# A nanobody interface with a bacterial protein-tyrosine-phosphatase

The target was a protein-tyrosine-phosphatase from a Rhodospirillaceae bacterium.

Target sequence: MVKILFVCTGNICRSPSAEAVFRHIVANENLSDAIIADSVGLHGFHVGEPPDARAIAAASQRGYSMLGLRSRRIHPQDFDTFDFFLTMDIGHFEALHQICPRDQAAKIEMFLSAAPNCGATDVPDPFYGSMKEFERALDLIEIGANAWLERIKQSIF

Starting nanobody, numbered sequentially along the chain: QVQLVESGGGLVQAGGSLRLSCAASGSTFSNYNIGWYRQAPGKQRELVAAIIIRSYIIYADSVKGRFTISRDNAKNTVYLQMNSLKPGDTAVYYCNLEDIMSPEGTHYWGQGTQVTVSS

In silico complex, binder last:
């Protein structure tokens, strides 16, 4: 069983979208028993809140459900629980390294590192943008999620 | 017990500057996310600026380039330097500490300081 944690700032826009997309494609390949996904934020201002309504709308139009997702903040115990910490941008990557146990630092990767040819290194924060920013973020999230599923399948088998 | 006291608010003309201070007692900053939030009448409280996990700094787009968050660990104080103030910055400004070690995401809030920007 491989456990994946998607990380962004508040866990209302980027990381819950990545979780929803990833779960969808994992389920479509009948891998839900082998691959588990969750998402988290670096700060807890939104803890307990559902994802941003614009993120929900963009994902729903493409068939991805965020029903039942609630923001939570990262905890030290997550480093014991999860195998990969996939960070939406470089700021998240650097922040996690400041609290990560030294012997688990290899678990932290940039989300888009699995898709090096996609033309971006970060998933930009759409929070202060329009629906165009949410659609662009979701485009990148689809690319990264599919690339990560392929990488993880190779490591299982 | 953590207590937070904001100061430095007041009335200022558009284009002016203010520096907000938030003094913490009962704990140190090392295990907290630190933030400034604001709430205008009839609006939801919104993030203005934060220092997350000791060094990751974020700003709301509406204040980026005009406001600077900083801290002085020796004084156990966090600051918000507010330059080029606009009437739309009028709000009560709140300091927040979030315990990084708490599973529930425990927050401590100050009582707030009023900032009023006149045209």
């Amino acid at each position: 069983m491989v456990k994946i944690l998607f990380v962004c700032t508040g866990n209302i826009c980027r990381s819950p979208s990545a979780e929803a997309v990833f779960r969808h494609i994992v389920a479509n390949e009948n891998l839900s028993d082998a691959i588990i996904a969750d998402s988290v934020g670096l700060h807890g201002f939104h803890v307990g809140e559902p994802p941003d309504a614009r993120a929900i709308a963009a994902a729903s139009q493409r068939g991805y459900s965020m029903l039942g997702l609630r923001s939570r903040r990262i905890h030290p115990q997550d480093f014991d629980t999860f195998d990969f910490f996939l960070t939406m941008d470089i700021g998240h990557f650097e922040a996690l390294h400041q609290i990560c146990p030294r012997d688990q630092a290899a678990k932290i990767e940039m989300f888009l590192s699995a898709a090096p040819n996609c033309g971006a290194t970060d998933v930009p924060d759409p929070f202060y943008g329009s629906m165009k920013e949410f659609e662009r973020a979701l485009d990148l999230i689809e690319i990264g999620a599919n690339a990560w599923l392929e990488r993880i399948k190779q490591s299982i088998f | 017990q953590v207590q937070l006291v904001e100061s430095g608010g007041g009335l200022v003309q558009a284009g002016g500057s203010l520096r907000l201070s938030c003094a913490a007692s009962g704990s140190t900053f090392s295990n907290y996310n630190i933030g400034w939030y604001r709430q205008a009448p009839g609006k939801q409280r919104e993030l203005v600026a934060a220092i997350i996990i000791r060094s990751y700094i974020i700003y709301a787009d509406s204040v980026k380039g005009r406001f600077t968050i900083s801290r002085d660990n020796a004084k156990n104080t966090v600051y918000l330097q507010m330059n080029s103030l606009k009437p739309g910055d009028t709000a009560v400004y709140y300091c927040n500490l979030e315990d990084i070690m708490s599973p529930e995401g425990t927050h401590y809030w100050g009582q707030g300081t009023q900032v009023t920007v006149s045209s």

All structures and binding outcomes described here were predicted by computation rather than measured.

## CDR3 and the rim of CDR2

For D99E, predicted binding to the target was about steady. In the binder's CDR3, Asp99 had hydrogen-bonded to the target's Arg73 through its own backbone, and Glu99 did the same. A backbone bond can survive a change of side chain, which probably explains why the longer acid was tolerated. Small contact shifts elsewhere brought no net benefit, so the starting design remained the parent sequence, the best design so far and the basis of the next mutant.

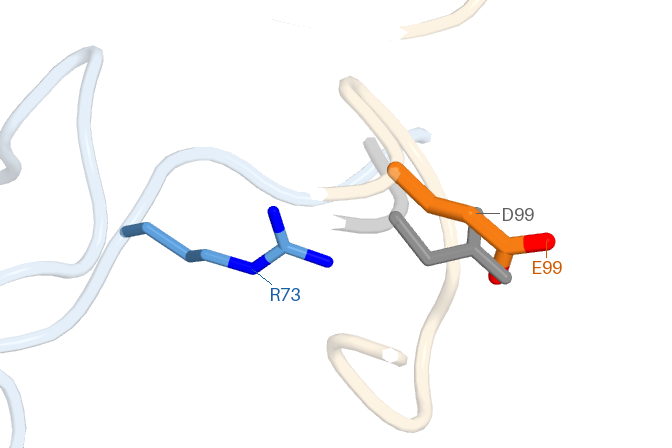
D99E is shown beside the target's Arg73, with the old side chain in gray, the new one in orange and target residues in blue. In every panel, a dashed line is a polar contact in that particular model; only those that persist from model to model count as bonds in the text.

Bearing S55N+P103Q, the binder was predicted to hold the target with essentially unchanged strength. In CDR2, Ser55 had hydrogen-bonded to the target's Gln98, which Asn55 only grazed. In CDR3, Gln103 lay against the target's His75 as the proline had, and added a backbone hydrogen bond to it. The loss and gain may have cancelled, or neither may have mattered much. Neither swap was kept.

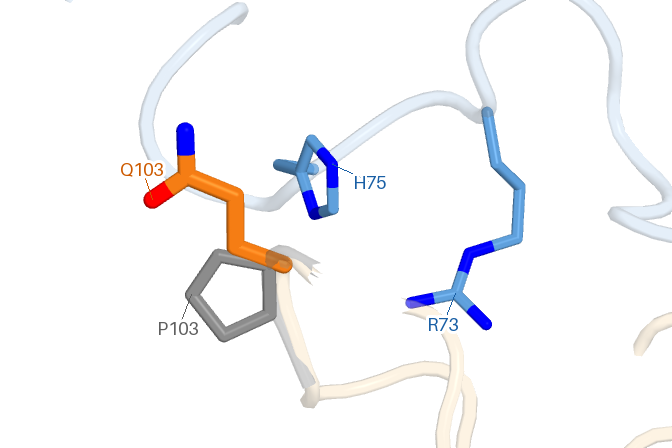
P103Q is shown with the target's Arg73 and His75.

## CDR1 and the base of CDR3

The modelled complex between the target and the E98W mutant was far weaker than that of the parent sequence. The binder's Glu98 had formed a salt bridge with the target's Arg73, while resting against the target's Gly44 and hydrogen-bonding to its backbone. With tryptophan there, no reliable binding arrangement emerged. A bulky, uncharged ring cannot replace a carboxylate opposite arginine, and it may also have crowded the target loop. The swap was discarded.

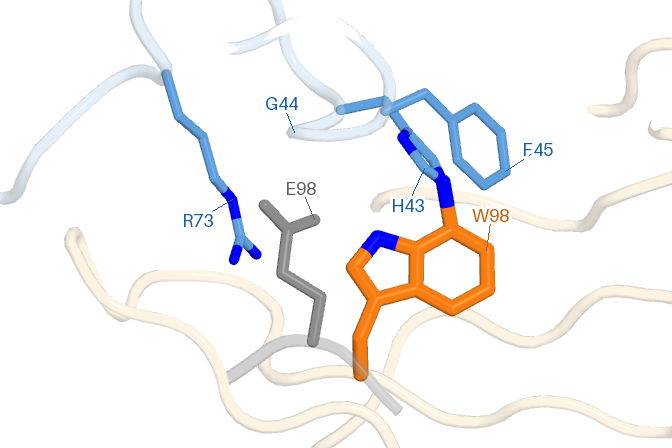
E98W is shown among the target's His43, Gly44, Phe45 and Arg73.

The N33D+E98I mutant's predicted affinity sank far below that of the parent sequence. Asn33, in the binder's CDR1, had hydrogen-bonded to the backbone of the target's Leu42 and leaned on its His43. Aspartate lacks asparagine's side-chain hydrogen-bond donor, while isoleucine removed the charge that had paired with the target's Arg73. Either could have done the damage, but the mutant's placement was too uncertain to tell. Both were dropped.

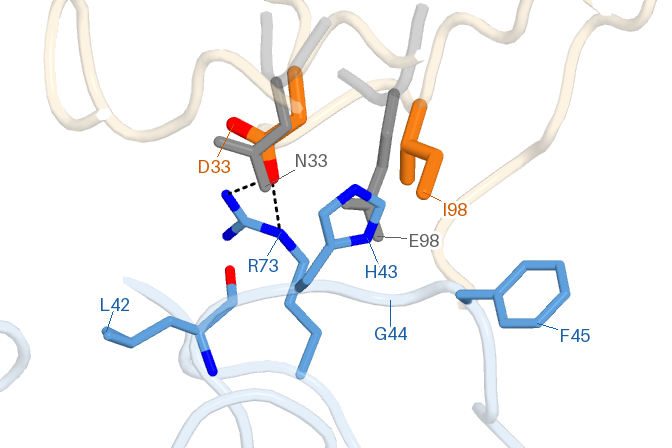
N33D+E98I is shown with the target's Leu42, His43, Gly44, Phe45 and Arg73.

Against the parent sequence, N33A lost heavily on predicted binding. This swap isolated the binder's Asn33, and trimming it to a methyl group was enough to leave the complex without a dependable geometry. Its amide probably helped fix CDR1 against the target's backbone at Leu42, so even a small polar residue could act as an anchor. Asn33 stayed.

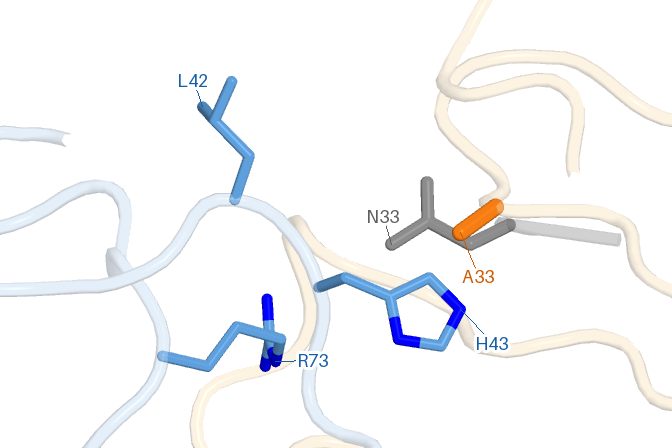
N33A is shown near the target's Leu42, His43 and Arg73.

## CDR2 against the target helix

For I53L+Y56R, computed binding was much lower. The binder's Ile53 had nestled against the target's Leu42, Ala95 and Ile99, and its Tyr56 had covered Leu42, Gly91, His92 and Ala95. The mutant could not be placed with confidence. A flexible, charged arginine seemed a poor substitute for an aromatic ring on this largely nonpolar surface, although the pair could not separate that effect from leucine's. The parent sequence stood.

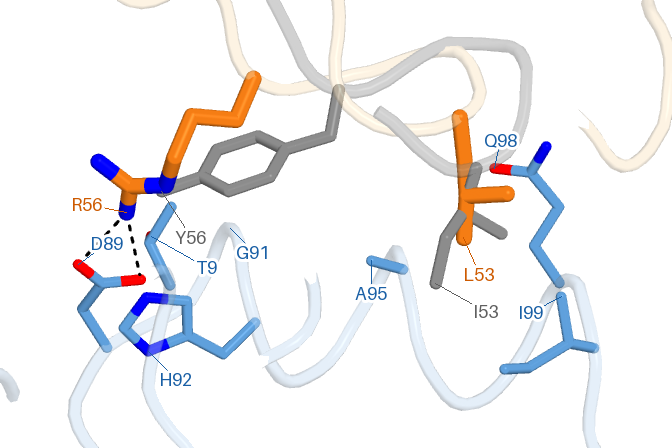
I53L+Y56R is shown with target residues including Gly91, His92, Ala95 and Ile99.

Bearing I53V+Y59R, the binder was expected to bind less strongly. Val53, one carbon smaller than isoleucine, still met the target's Ala95 and Ile99 but no longer reached Leu42. Binder position 59 only brushed the target's Tyr128, whether tyrosine or arginine. Reduced hydrophobic coverage was a plausible cause, though Y59R may have contributed. A new contact between the binder's Ile58 and the target's Thr9 did not compensate, and the pair was set aside.

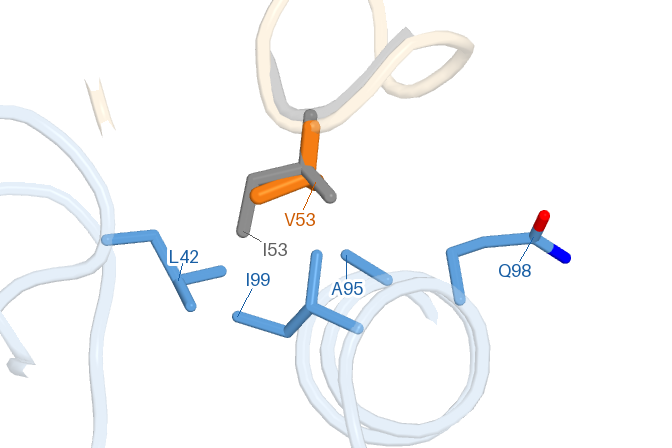
I53V is shown facing the target's Leu42, Ala95, Gln98 and Ile99.

## The flanks of CDR3 and CDR2

The complex between the target and the G105N mutant was predicted to be tighter than that of the parent sequence. Gly105, in CDR3, had only skimmed the target's Arg73, whereas Asn105 settled against the target's Val47. Elsewhere, the binder's Arg54 gained a hydrogen bond to the backbone of the target's Gln98. Adding a side chain apparently recruited loop surface that glycine could not reach. G105N became part of the parent sequence.

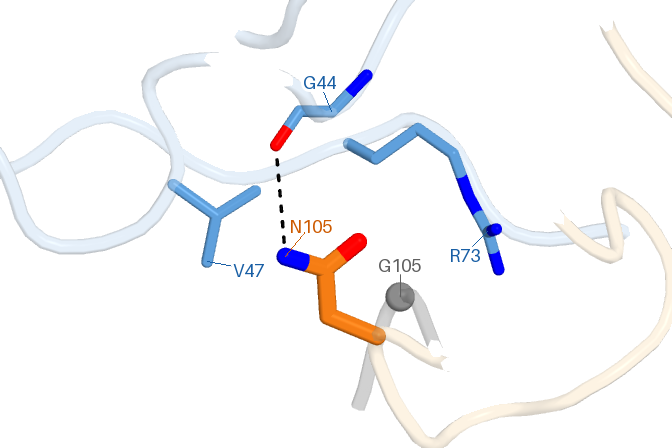
G105N is shown with the target's Gly44, Val47 and Arg73.

The Y56I+Y59R mutant's computed affinity fell below that of the new parent sequence. Ile56 kept the tyrosine's contacts with the target's Gly91 and His92, but lost its reach to Leu42 and its hydrogen bond to His92. Arg59 gained a backbone hydrogen bond to the target's Tyr128, yet the binder's Ala60 left that residue and its Arg54 lost the bond to the target's Gln98. Isoleucine probably supplied too little of the ring's breadth and polarity, though the swaps were not tested apart. Neither was retained.

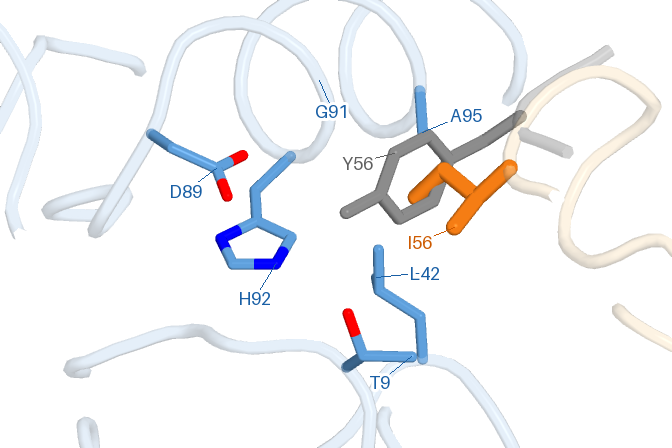
Y56I is shown with target residues including Leu42, Gly91, His92 and Ala95.

Against the parent sequence, I52L+P103R won on predicted binding. In CDR2, Ile52 had touched the target's Leu42 and His43, while Leu52 kept only His43 in this model. In CDR3, Arg103 preserved proline's contact with the target's His75 and added a hydrogen bond to Gln77. The reach of this long polar side chain was the more visible explanation, but the credit belonged to the pair. Both joined G105N in the parent sequence.

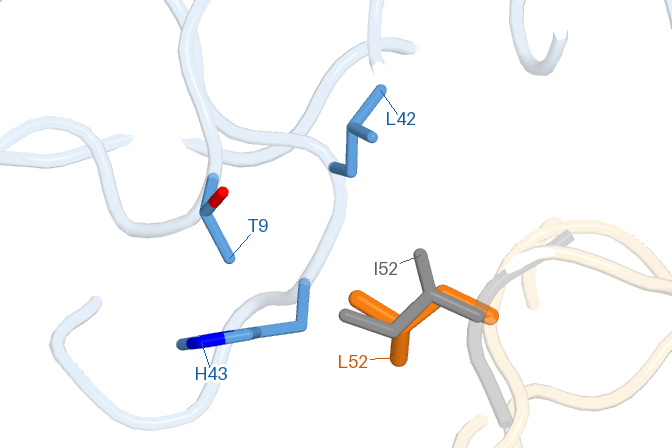
I52L is shown beside the target's Thr9, Leu42 and His43.

## Around the target's Leu42 and Arg73

For I53D, predicted binding was far lower. The binder's Ile53 had sat among the target's Leu42, Ala95 and Ile99, and the aspartate mutant yielded no trustworthy complex. Burying a carboxylate among those residues would strip away its water without offering a polar partner, a likely reason for the loss. The swap was rejected.

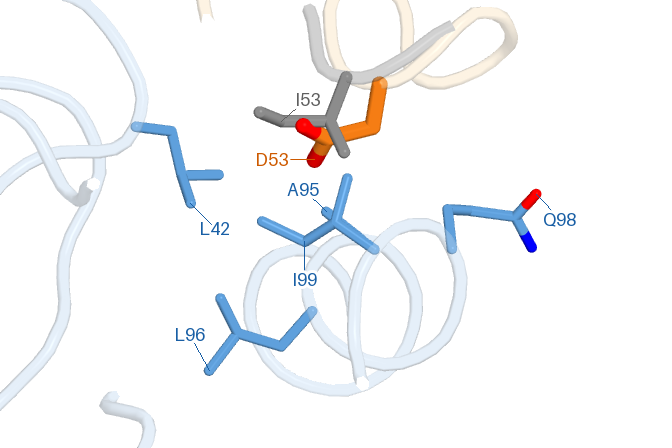
I53D is overlaid on the earlier design's pose, with the target's Leu42, Ala95, Leu96, Gln98 and Ile99.

Bearing N33H+E98V, the binder was modelled as binding far less strongly, and its position on the target became uncertain. Valine could not reproduce Glu98's salt bridge to the target's Arg73 or its hydrogen bond to Gly44. Histidine can form hydrogen bonds, but its ring may not have fitted where Asn33 met the backbone of the target's Leu42. The result echoed the earlier losses at both positions, and neither swap was kept.

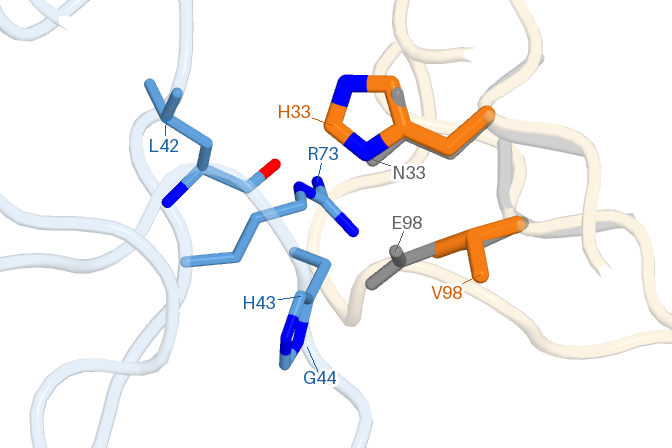
N33H+E98V is overlaid on the earlier design's pose, with the target's Leu42, His43, Gly44 and Arg73.

The computed complex between the target and the S102R mutant was about as tight as that of the parent sequence. Serine and arginine at this CDR3 position both bonded to the target's Arg73 through the binder's backbone, so the side chain seemed to matter little. New hydrogen bonds from the binder's Arg103 and Asn105 to the target's His75 and Gly44, respectively, brought no clear advantage. Ser102 remained.

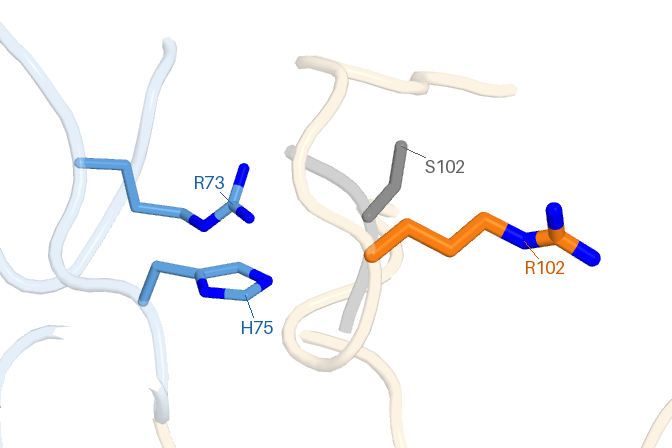
S102R is shown with the target's Arg73 and His75.

The N33S+Y56T mutant's expected affinity dropped far below that of the parent sequence, and no convincing bound structure emerged. Both replacements were polar but shorter. Serine may have fallen short of the target's Leu42 backbone, and threonine was unlikely to span the target's Leu42, Gly91, His92 and Ala95 as tyrosine had. Their separate contributions were unknown, and both were discarded.

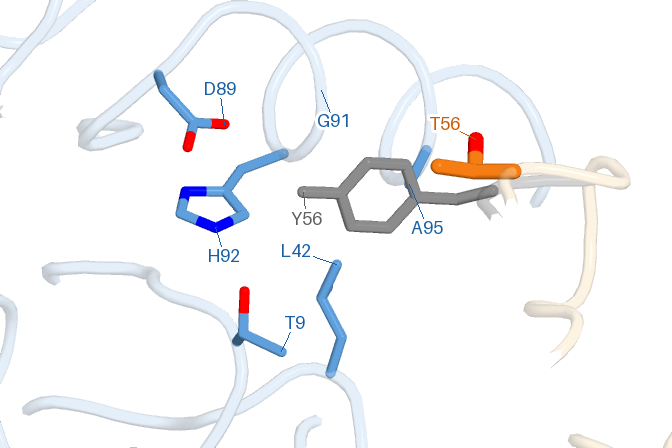
Y56T is overlaid on the earlier design's pose, with target residues including Leu42, Gly91, His92 and Ala95.

Against the parent sequence, S55A lost on predicted binding. By this stage the binder's Ser55 made only glancing contact with the target's Gln98, and Ala55 had no persistent partner. So faint a contact did not readily explain the loss. A preference for a polar residue was possible, since asparagine had been tolerated alongside P103Q. Serine was retained.

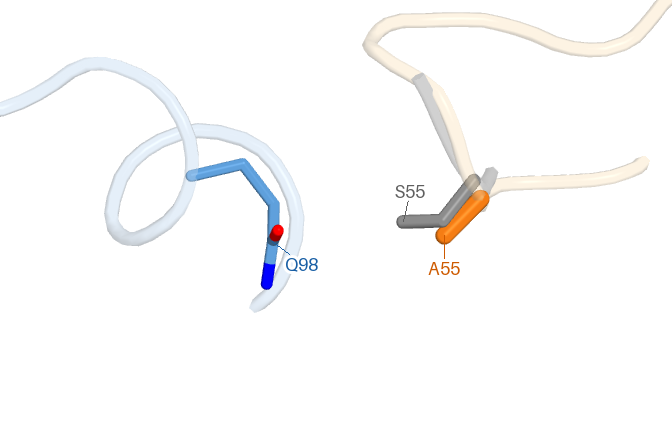
S55A is shown beside the target's Gln98.

For I53L+I100F, predicted binding was higher. Leu53 kept the contacts with the target's Leu42, Ala95 and Ile99 and extended them to Leu96. In CDR3, Ile100 had hovered at the edge of contact, whereas Phe100 rested on the target's Ile99 and made a backbone hydrogen bond to its Arg73. The binder's Arg103 also gained a backbone bond to the target's His75. Together the swaps appeared to cover the helix's nonpolar face more fully, and both were kept. Leucine's presence here also suggested that Y56R had been the main liability in I53L+Y56R, although the surrounding sequence differed.

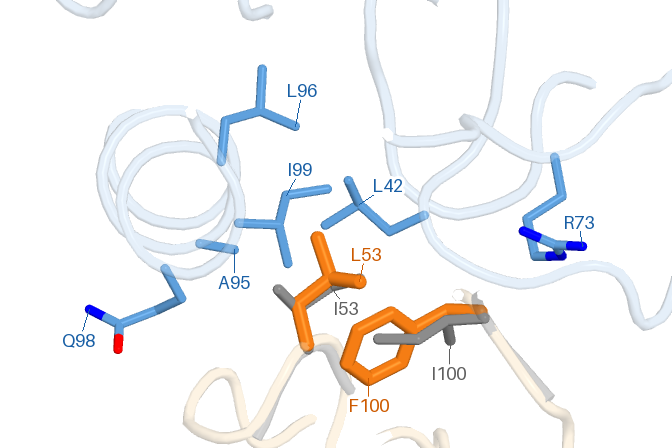
I53L+I100F is shown with the target's Leu42, Arg73, Ala95, Leu96, Gln98 and Ile99.

## The interface as a whole

The best design carried I52L+I53L+I100F+P103R+G105N. It was predicted to bind far better than the starting nanobody, with a confidently modelled interface.

Final sequence: QVQLVESGGGLVQAGGSLRLSCAASGSTFSNYNIGWYRQAPGKQRELVAAILLRSYIIYADSVKGRFTISRDNAKNTVYLQMNSLKPGDTAVYYCNLEDFMSRENTHYWGQGTQVTVSS

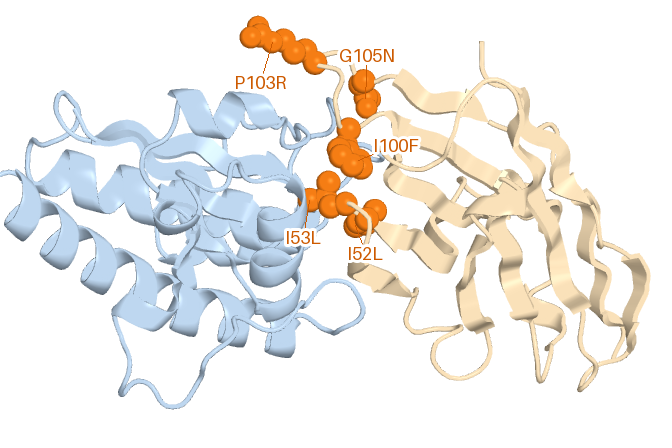
The whole final complex is shown with the target in pale blue, the binder in pale orange and the side chains that differ from the start as orange spheres.

The predictions favored a binder with two polar anchors: Asn33 against the target's Leu42 backbone, and Glu98 against its Gly44 and Arg73. On the target's nonpolar patch around Leu42, Ala95 and Ile99, they favored leucine or isoleucine at binder position 53 and tyrosine at 56, with Leu53 and Phe100 doing best as a pair. At the rim, they preferred a polar residue at 55, asparagine over glycine at 105, and Arg103 together with Leu52. Binder positions 99 and 102 bonded through their backbones and tolerated the swaps tried. The framework's Tyr37 and Trp109 lay against the target's Phe45 but were never varied.

The changes to avoid, by these predictions, were replacing either anchor, putting an acid at 53 and trimming Ser55 to alanine. Shortening residue 53, replacing Tyr56 and introducing Arg59 also accompanied losses, though each was seen only alongside another swap.